Side-chain replacements in a minibinder against a bacterial response regulator

The site on this bacterial response regulator poses a problem of mixed chemistry. Nonpolar side chains share a helical surface with arginine and lysine, beside a loop carrying proline and hydroxyl groups. A binder must cover the nonpolar atoms without leaving buried polar groups unpartnered. Every structure and binding effect described here is computed, not measured.

Target sequence: MADQLQICIVEDSPPIRRLMEVLLTKAGFAVVSFERVDEAIRWLQEHRPLAVLCDLILPDGNGIDVLRAVRAQPGGEQIPVVAVTGLAQEKDQEYYLHHGFDAYLIKPLSTVTFAAQVREILERKEALPPTGS

Starting binder sequence: QPLSLSDVFNLRALGYSDEETIRIKFRLYEEIRRLFIDAGYSPEETDRDLEELFRHTAGGDEELFERYMREVREEMERERQ

Here is the predicted structure of the unmutated complex.
Amino acid sequence: MADQLQICIVEDSPPIRRLMEVLLTKAGFAVVSFERVDEAIRWLQEHRPLAVLCDLILPDGNGIDVLRAVRAQPGGEQIPVVAVTGLAQEKDQEYYLHHGFDAYLIKPLSTVTFAAQVREILERKEALPPTGS
Amino acid sequence: QPLSLSDVFNLRALGYSDEETIRIKFRLYEEIRRLFIDAGYSPEETDRDLEELFRHTAGGDEELFERYMREVREEMERERQ
């Protein structure tokens, strides 16, 4: 139980960060969260996450910096990095997916579908075994 | 149909009546409130965060946010009576 890899959340808005935490925890994921890029990067230097869910605009940087930190680690290309953001224009979505984000989820979140969306992305990236076997 | 947080600001366009709209807004607010409290947040923290969450969801439209909160608070009062 305690050895489960954690989803790393990077989100500066306390109510949104807390909503993500509770929805993912209720869905059975272990989570860790940060409000700042530098805190997340320091944690990533010491830990391998199950996945990273990261806002793109943060008070001390851009979510691309978190993505780069994940990709710089051994095996980092296998770790899903998902943008969870209010930047909804198609050009922004294309830009960030081109930088190597594995998926792009647009805020505001759905309390009903968010955890399932995350699970589907992780399964598609092969970070989780398929359910139902 | 599952409703997102933003759907609460567009329920009339989704075909809901005025009475249904108020009930749906209240149910969503209470659902998220219950999620926070069940996760161990205090009532004070929860109420503050819910207001900020729905203010954020209203996209900076303060009039829309205040209308939402007024309707939710009125329904809360009715449910307690």

In the starting model, binder helices 2 and 3 meet target Pro15, Ile16, Arg18, Leu19, Val22 and Lys26, while the binder's N-terminal segment lies along the target loop around Pro108. All replacements are in the binder. Each variant is built on and compared with the reference, the best design up to that point.

The predicted annotation for D49E, L53M and T57V together is affinity-reducing. In the reference, these helix 3 positions supply a salt bridge to target Arg18 and packing against Pro15, Leu19 and Pro108. The variant has no reliable pose, so the loss cannot be traced to a particular contact.

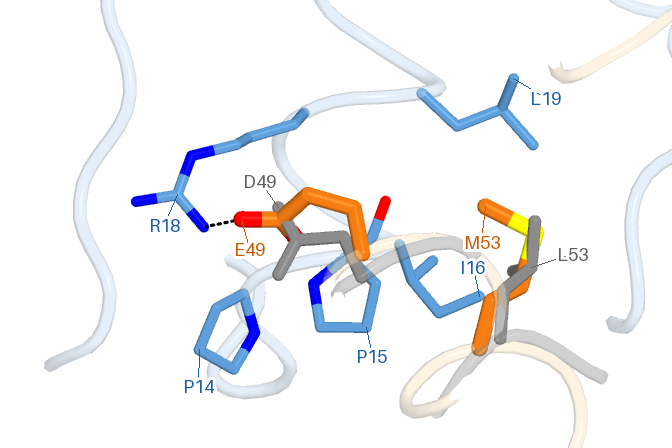
D49E and L53M near target Pro15, Arg18 and Leu19, with old side chains gray, new ones orange and target residues blue. Dashes in these pictures mark polar contacts in a single prediction; only those that persist from model to model count as bonds in the text.

With D49E alone, predicted affinity rises greatly relative to the reference. Binder Glu49 keeps the salt bridge to target Arg18 while leaving Pro15, and binder Glu52 now pairs with Arg18 too. The extra methylene may let both carboxylates settle around the guanidinium group. Elsewhere, binder Ser4 shifts from target Ser110 to Pro108, which binder Thr57 no longer touches. D49E is carried forward, and the preceding loss probably arose from its companions.

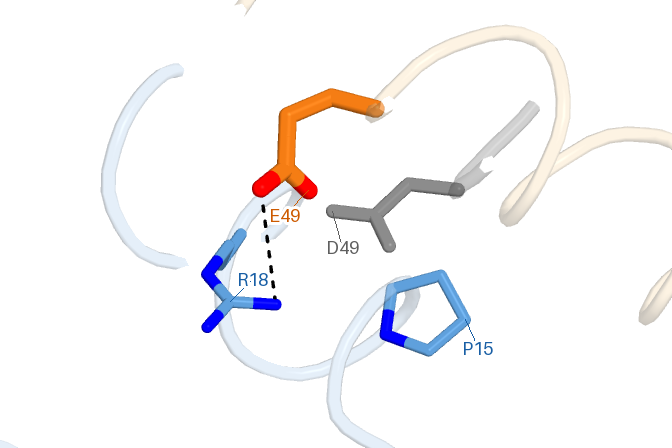
D49E beside target Pro15 and Arg18.

S6A is expected to leave binding about unchanged. Alanine at this helix 1 position rests on target Pro108 as serine does, suggesting that the hydroxyl adds little. The reference stays.

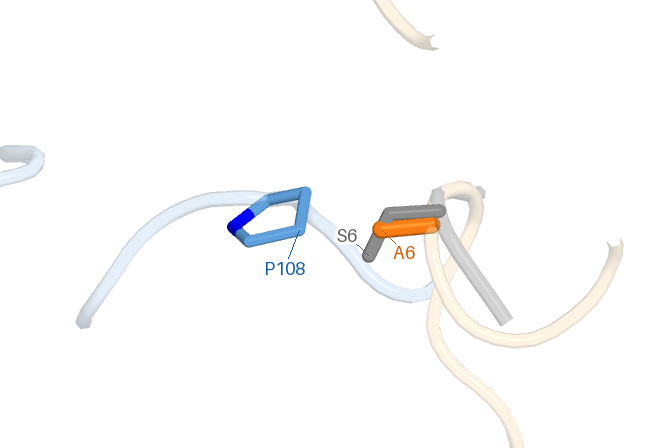
S6A beside target Pro108.

F36Y with D38G, both in helix 2, is annotated as affinity-neutral in the prediction. Binder Tyr36 keeps the packing on target Leu19 and Val22, loses that on Arg18, and hydrogen-bonds to the Leu19 backbone. Binder Gly38 gives up the aspartate's salt bridge to target Lys26. Gain and loss may cancel, or both may be small. Neither replacement is kept.

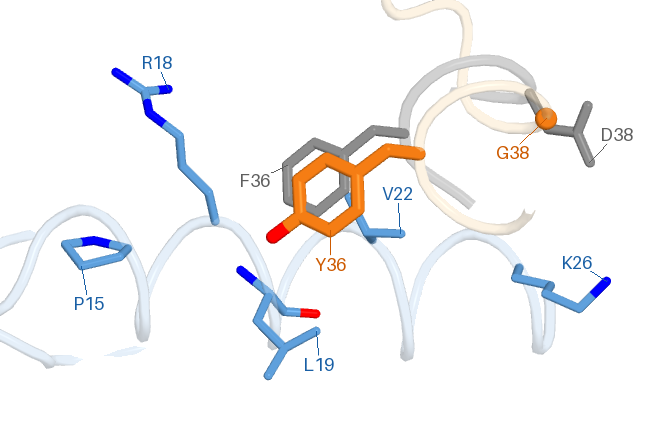
F36Y and D38G near target Arg18, Leu19, Val22 and Lys26.

For the variant carrying S4E, S6Q and A39Q, modelled affinity falls below the reference. Binder positions 4 and 6 still touch target Pro108, and binder Gln39 adds a hydrogen bond to the Val22 backbone and contact with Thr25. However, binder Leu5 loses its backbone hydrogen bond to target Leu109, and binder Phe36 leaves Leu19. The longer side chains may displace the binder from its seat. The variant is discarded.

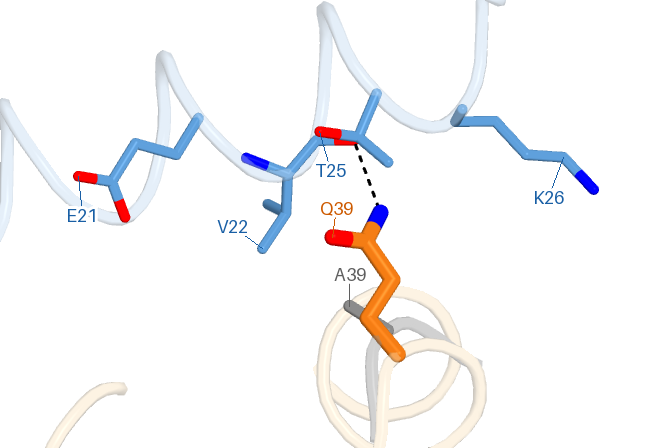
A39Q near target Val22, Thr25 and Lys26.

S6T, F36L and E49M together are expected to weaken binding greatly, and the reference stands. No dependable pose emerges. Methionine cannot reproduce the salt bridge from binder Glu49 to target Arg18, and leucine offers Leu19 and Val22 less surface than an aromatic ring. Either could contribute.

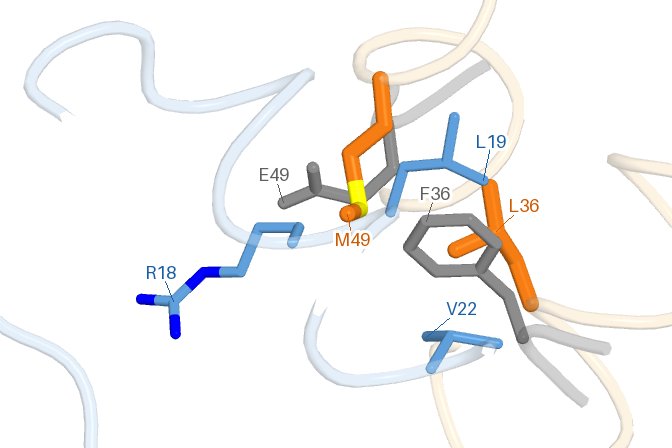
F36L and E49M near target Arg18, Leu19 and Val22.

The computed annotation for L28Y, E31R and I32Q is strongly affinity-reducing, so none is retained. In the reference, binder Ile32 packs against target Thr111, which binder Leu28 and Glu31 only graze. The variant's placement is uncertain, but losing the nonpolar contact at position 32 is a plausible cause.

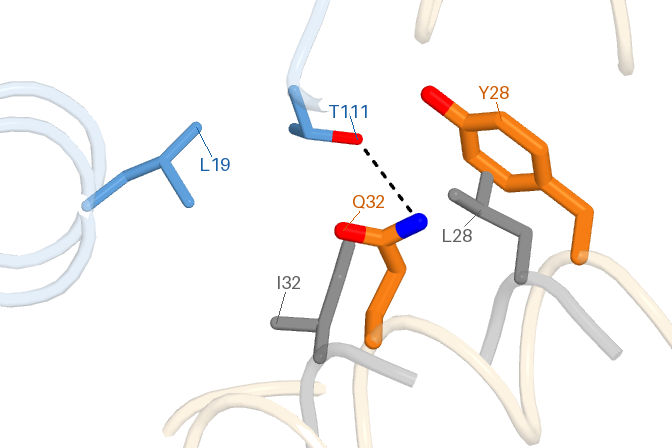
I32Q and L28Y near target Leu19 and Thr111.

With A39V and T57V, predicted affinity increases over the reference, and both are adopted. Binder Ala39 touches only target Val22, whereas valine also reaches Thr25 and Lys26. Binder Asp38 gains packing on Lys26, and binder Tyr41 on Val22. Position 57 has no persistent target contact with either side chain. Fuller nonpolar coverage by Val39 is the likelier explanation, although it is not tested alone. The tolerance of T57V here casts suspicion on L53M in the first variant.

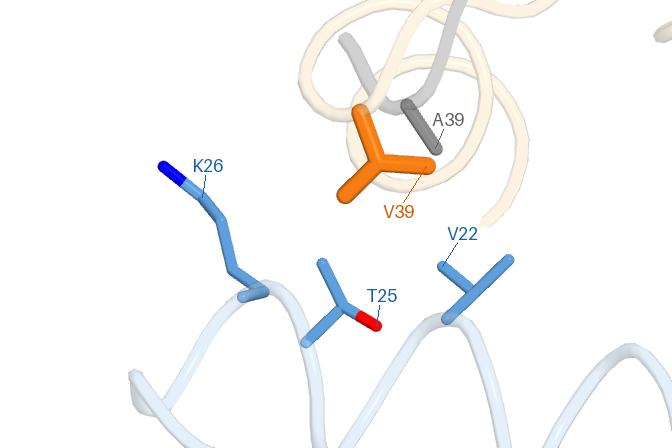
A39V against target Val22, Thr25 and Lys26.

The expectation for P2T with I32R is much weaker binding, and the pair is dropped. In the reference, binder Pro2 touches target Val112 and Thr113, and binder Ile32 touches Thr111. The variant cannot be placed with confidence. A long, charged side chain may suit position 32 poorly, though the loss of proline could also matter.

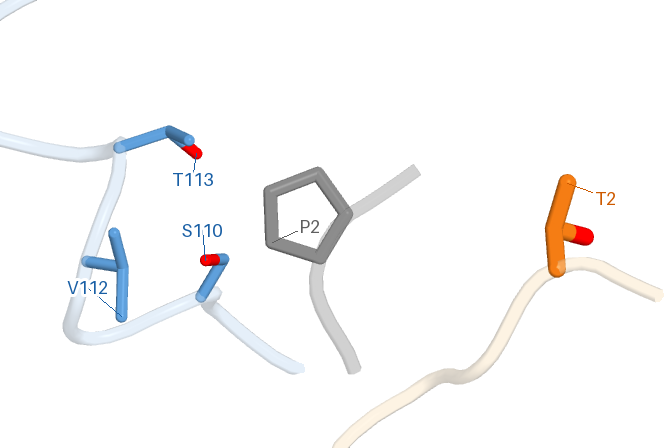
P2T near target Val112 and Thr113, with the variant superimposed on the earlier design's pose.

S6A, F36Y and Y68F are jointly annotated as affinity-enhancing in the prediction, and all enter the reference. Binder Ala6 still meets target Pro108, binder Tyr36 meets Leu19 and Val22 as phenylalanine does, and position 68 in helix 4 has no lasting target contact. These unchanged contacts do not explain the gain.

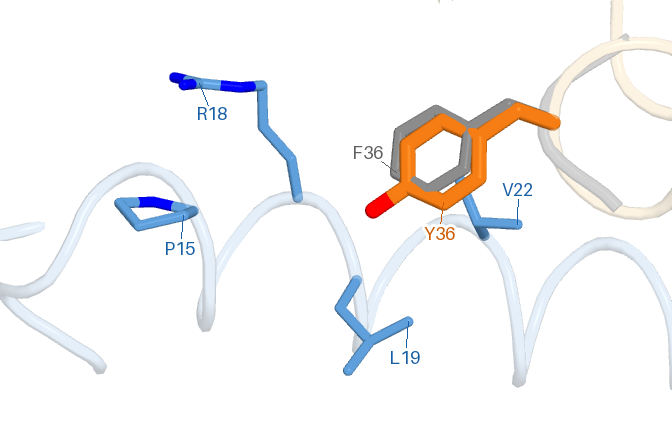
F36Y near target Leu19 and Val22.

For L3Y, I32S and L53M, computed affinity drops far below the reference, which is retained. Binder position 3 only brushes target Ser110 before and after. Binder Ser32 scarcely reaches target Thr111, and binder Met53 keeps Leu19 but loses Pro15. Thinner nonpolar packing on both the loop and the helix probably underlies the decline.

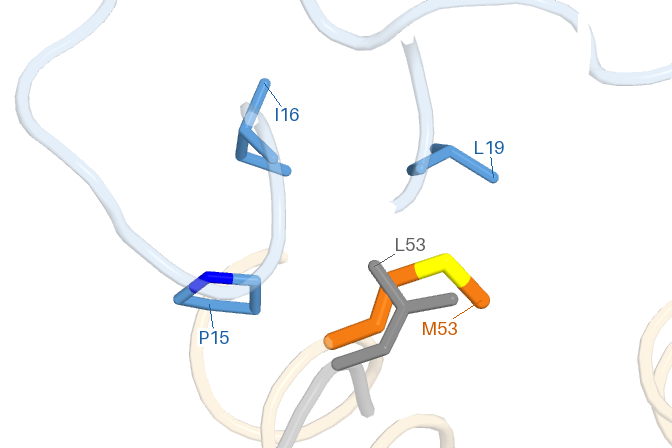
L53M near target Pro15, Ile16 and Leu19.

A13E is predicted to leave binding essentially as it is. Neither alanine nor glutamate at this helix 1 position holds a contact with the target, consistent with a site outside the interface. It is not adopted.

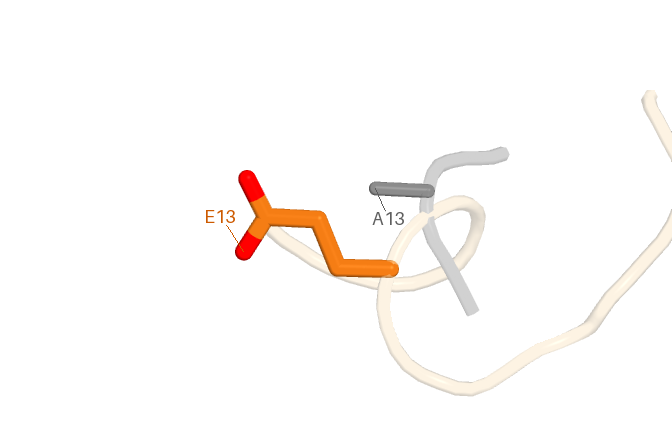
A13E, with no target residue close enough to be drawn.

The modelled annotation for S4T, T21A and L28V is affinity-enhancing, and this variant becomes the reference. Binder Thr4 packs on target Pro108 as serine does. In helix 2, position 21 remains out of contact, and Val28 loses the leucine's marginal touch on target Thr111. The added methyl group at position 4 might improve the fit, but the contacts offer no clear explanation.

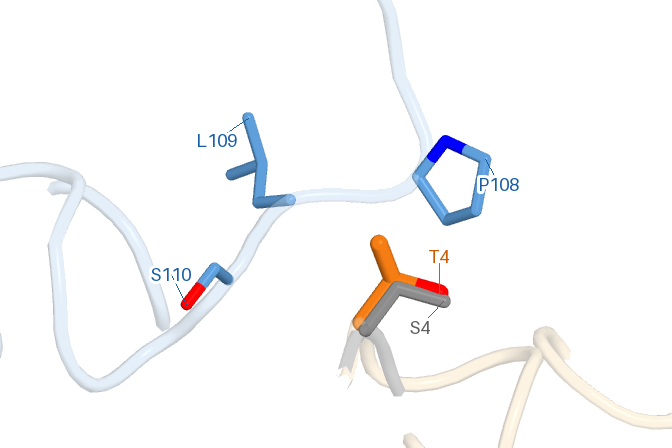
S4T near target Pro108, Leu109 and Ser110.

With L53K alone, predicted affinity decreases greatly and no reliable pose remains. Binder Leu53 lies against target Pro15 and Leu19. Lysine would bring a positive charge onto that nonpolar patch, close to target Arg18, which probably accounts for the loss. Leucine is kept.

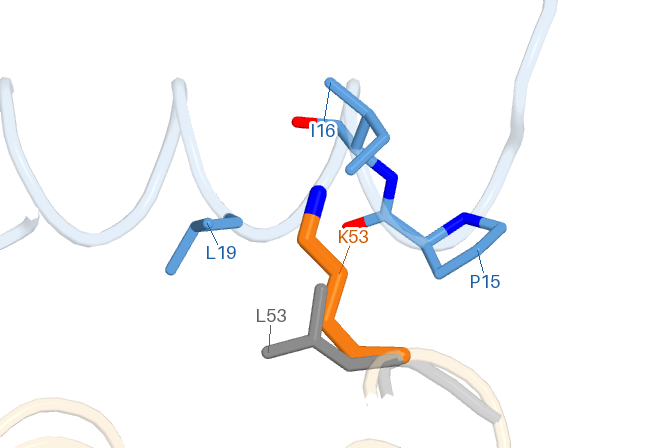
L53K near target Pro15, Ile16 and Leu19, with the variant overlaid on the earlier design's pose.

E49A, E52V and L53I together are expected to weaken binding sharply. Binder Ile53 preserves the contacts with target Pro15 and Leu19, and binder Val52 still touches Pro15, but the salt bridges from positions 49 and 52 to Arg18 disappear. Binder Tyr36 and Tyr41 now pack on that arginine, apparently a poor substitute for charge pairing. The reference is unchanged.

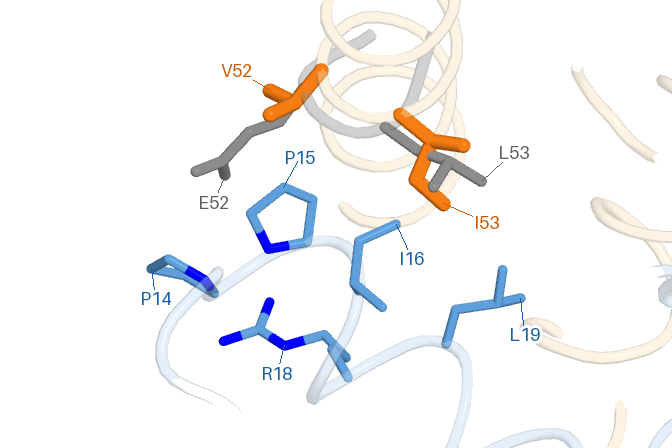
L53I and E52V near target Pro15, Arg18 and Leu19.

The prediction annotates A6I, Y36W and Y41D as strongly affinity-reducing, and they are set aside. Binder Ile6 stays on target Pro108, and binder Trp36 adds Arg18 to its contacts with Leu19 and Val22, but binder Asp41 abandons Val22. Binder Leu5 loses its backbone hydrogen bond to target Leu109, and binder Glu52 leaves Pro15 and Arg18. Added bulk at positions 6 and 36 may push the partners out of register.

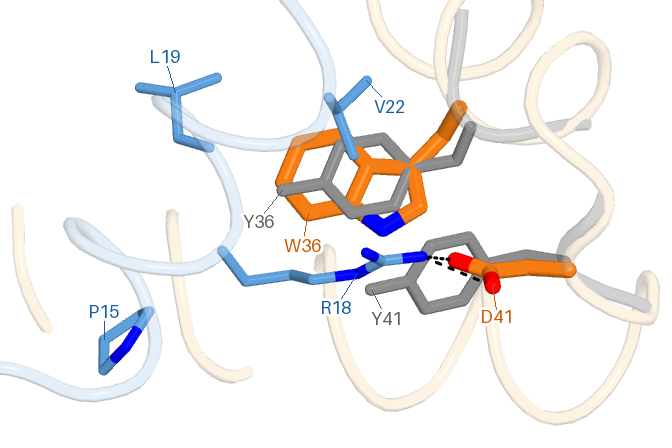
Y36W and Y41D near target Arg18, Leu19 and Val22.

For T4F, L53F and H56I, modelled affinity is far lower than that of the reference, and none is kept. The original side chains touch target Pro108, Pro15 with Leu19, and Pro15 with Ile16, respectively. The new rings may crowd these contacts, but without a trustworthy pose this remains conjecture.

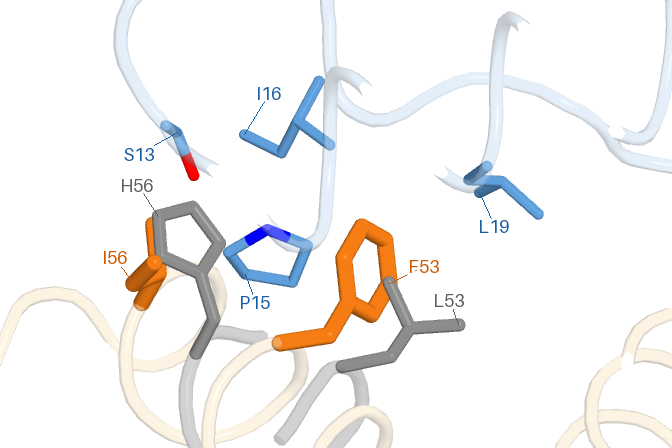
L53F and H56I near target Pro15, Ile16 and Leu19.

P2G, Y36D and E52R are expected to weaken binding greatly, so the reference stands. The variant has no settled placement. It removes the binder proline that touches target Thr113, substitutes a carboxylate for the ring covering Leu19 and Val22, and reverses a charge paired with Arg18. Their separate costs are unresolved.

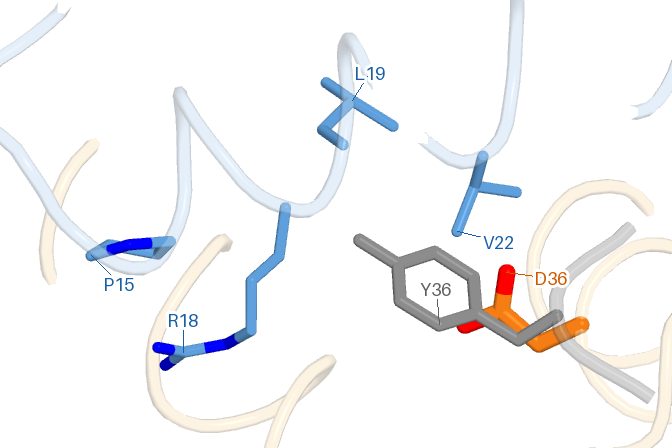
Y36D near target Leu19 and Val22, with the variant superimposed on the earlier design's pose.

The computed annotation for V39S, E52F and L53F is strongly affinity-reducing, and they are not retained. Again the pose is uncertain. Serine offers less nonpolar surface to target Val22, Thr25 and Lys26, while the adjacent phenylalanines remove a partner of Arg18 and may crowd Pro15.

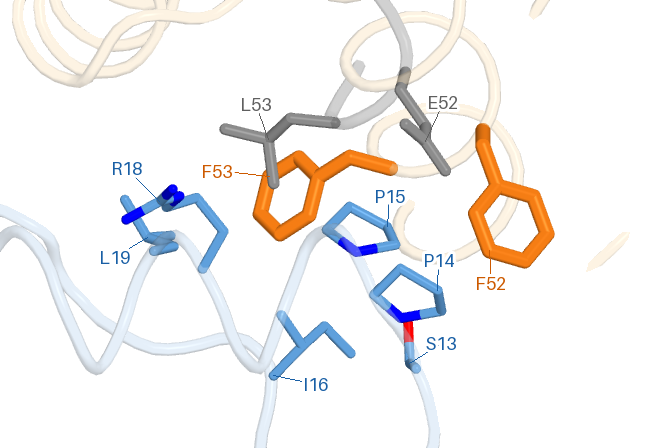
L53F and E52F near target Pro15, Arg18 and Leu19.

The best design overall carries S4T, S6A, T21A, L28V, F36Y, A39V, D49E, T57V and Y68F. It has a confidently modelled interface and is predicted to bind far better than the starting design.

Final binder sequence: QPLTLADVFNLRALGYSDEEAIRIKFRVYEEIRRLYIDVGYSPEETDRELEELFRHVAGGDEELFERFMREVREEMERERQ

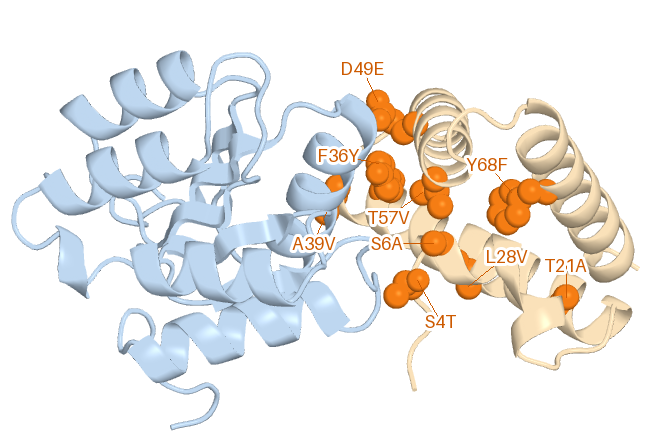
The final complex, with the target pale blue, the binder pale orange and side chains that differ from the start shown as orange spheres.

The predictions favor glutamates at binder positions 49 and 52 around target Arg18, with D49E the only gain isolated to one replacement. On the neighboring nonpolar surface they favor leucine at 53 against target Pro15 and Leu19, phenylalanine or tyrosine at 36 over Leu19 and Val22, and valine at 39 against Val22, Thr25 and Lys26. Binder Tyr41, His56 and Asp38 border this patch, although the Asp38 salt bridge to target Lys26 may be dispensable. Along the target loop, they favor small side chains at binder positions 4 and 6 beside Pro108, an intact backbone hydrogen bond from binder Leu5 to Leu109, and isoleucine at 32 on Thr111.

The predictions most directly disfavor lysine at binder position 53. On the less certain evidence of combined replacements, they also disfavor removing the carboxylates around target Arg18, polar side chains at 32, aspartate at 36, and added bulk at 6 or 53.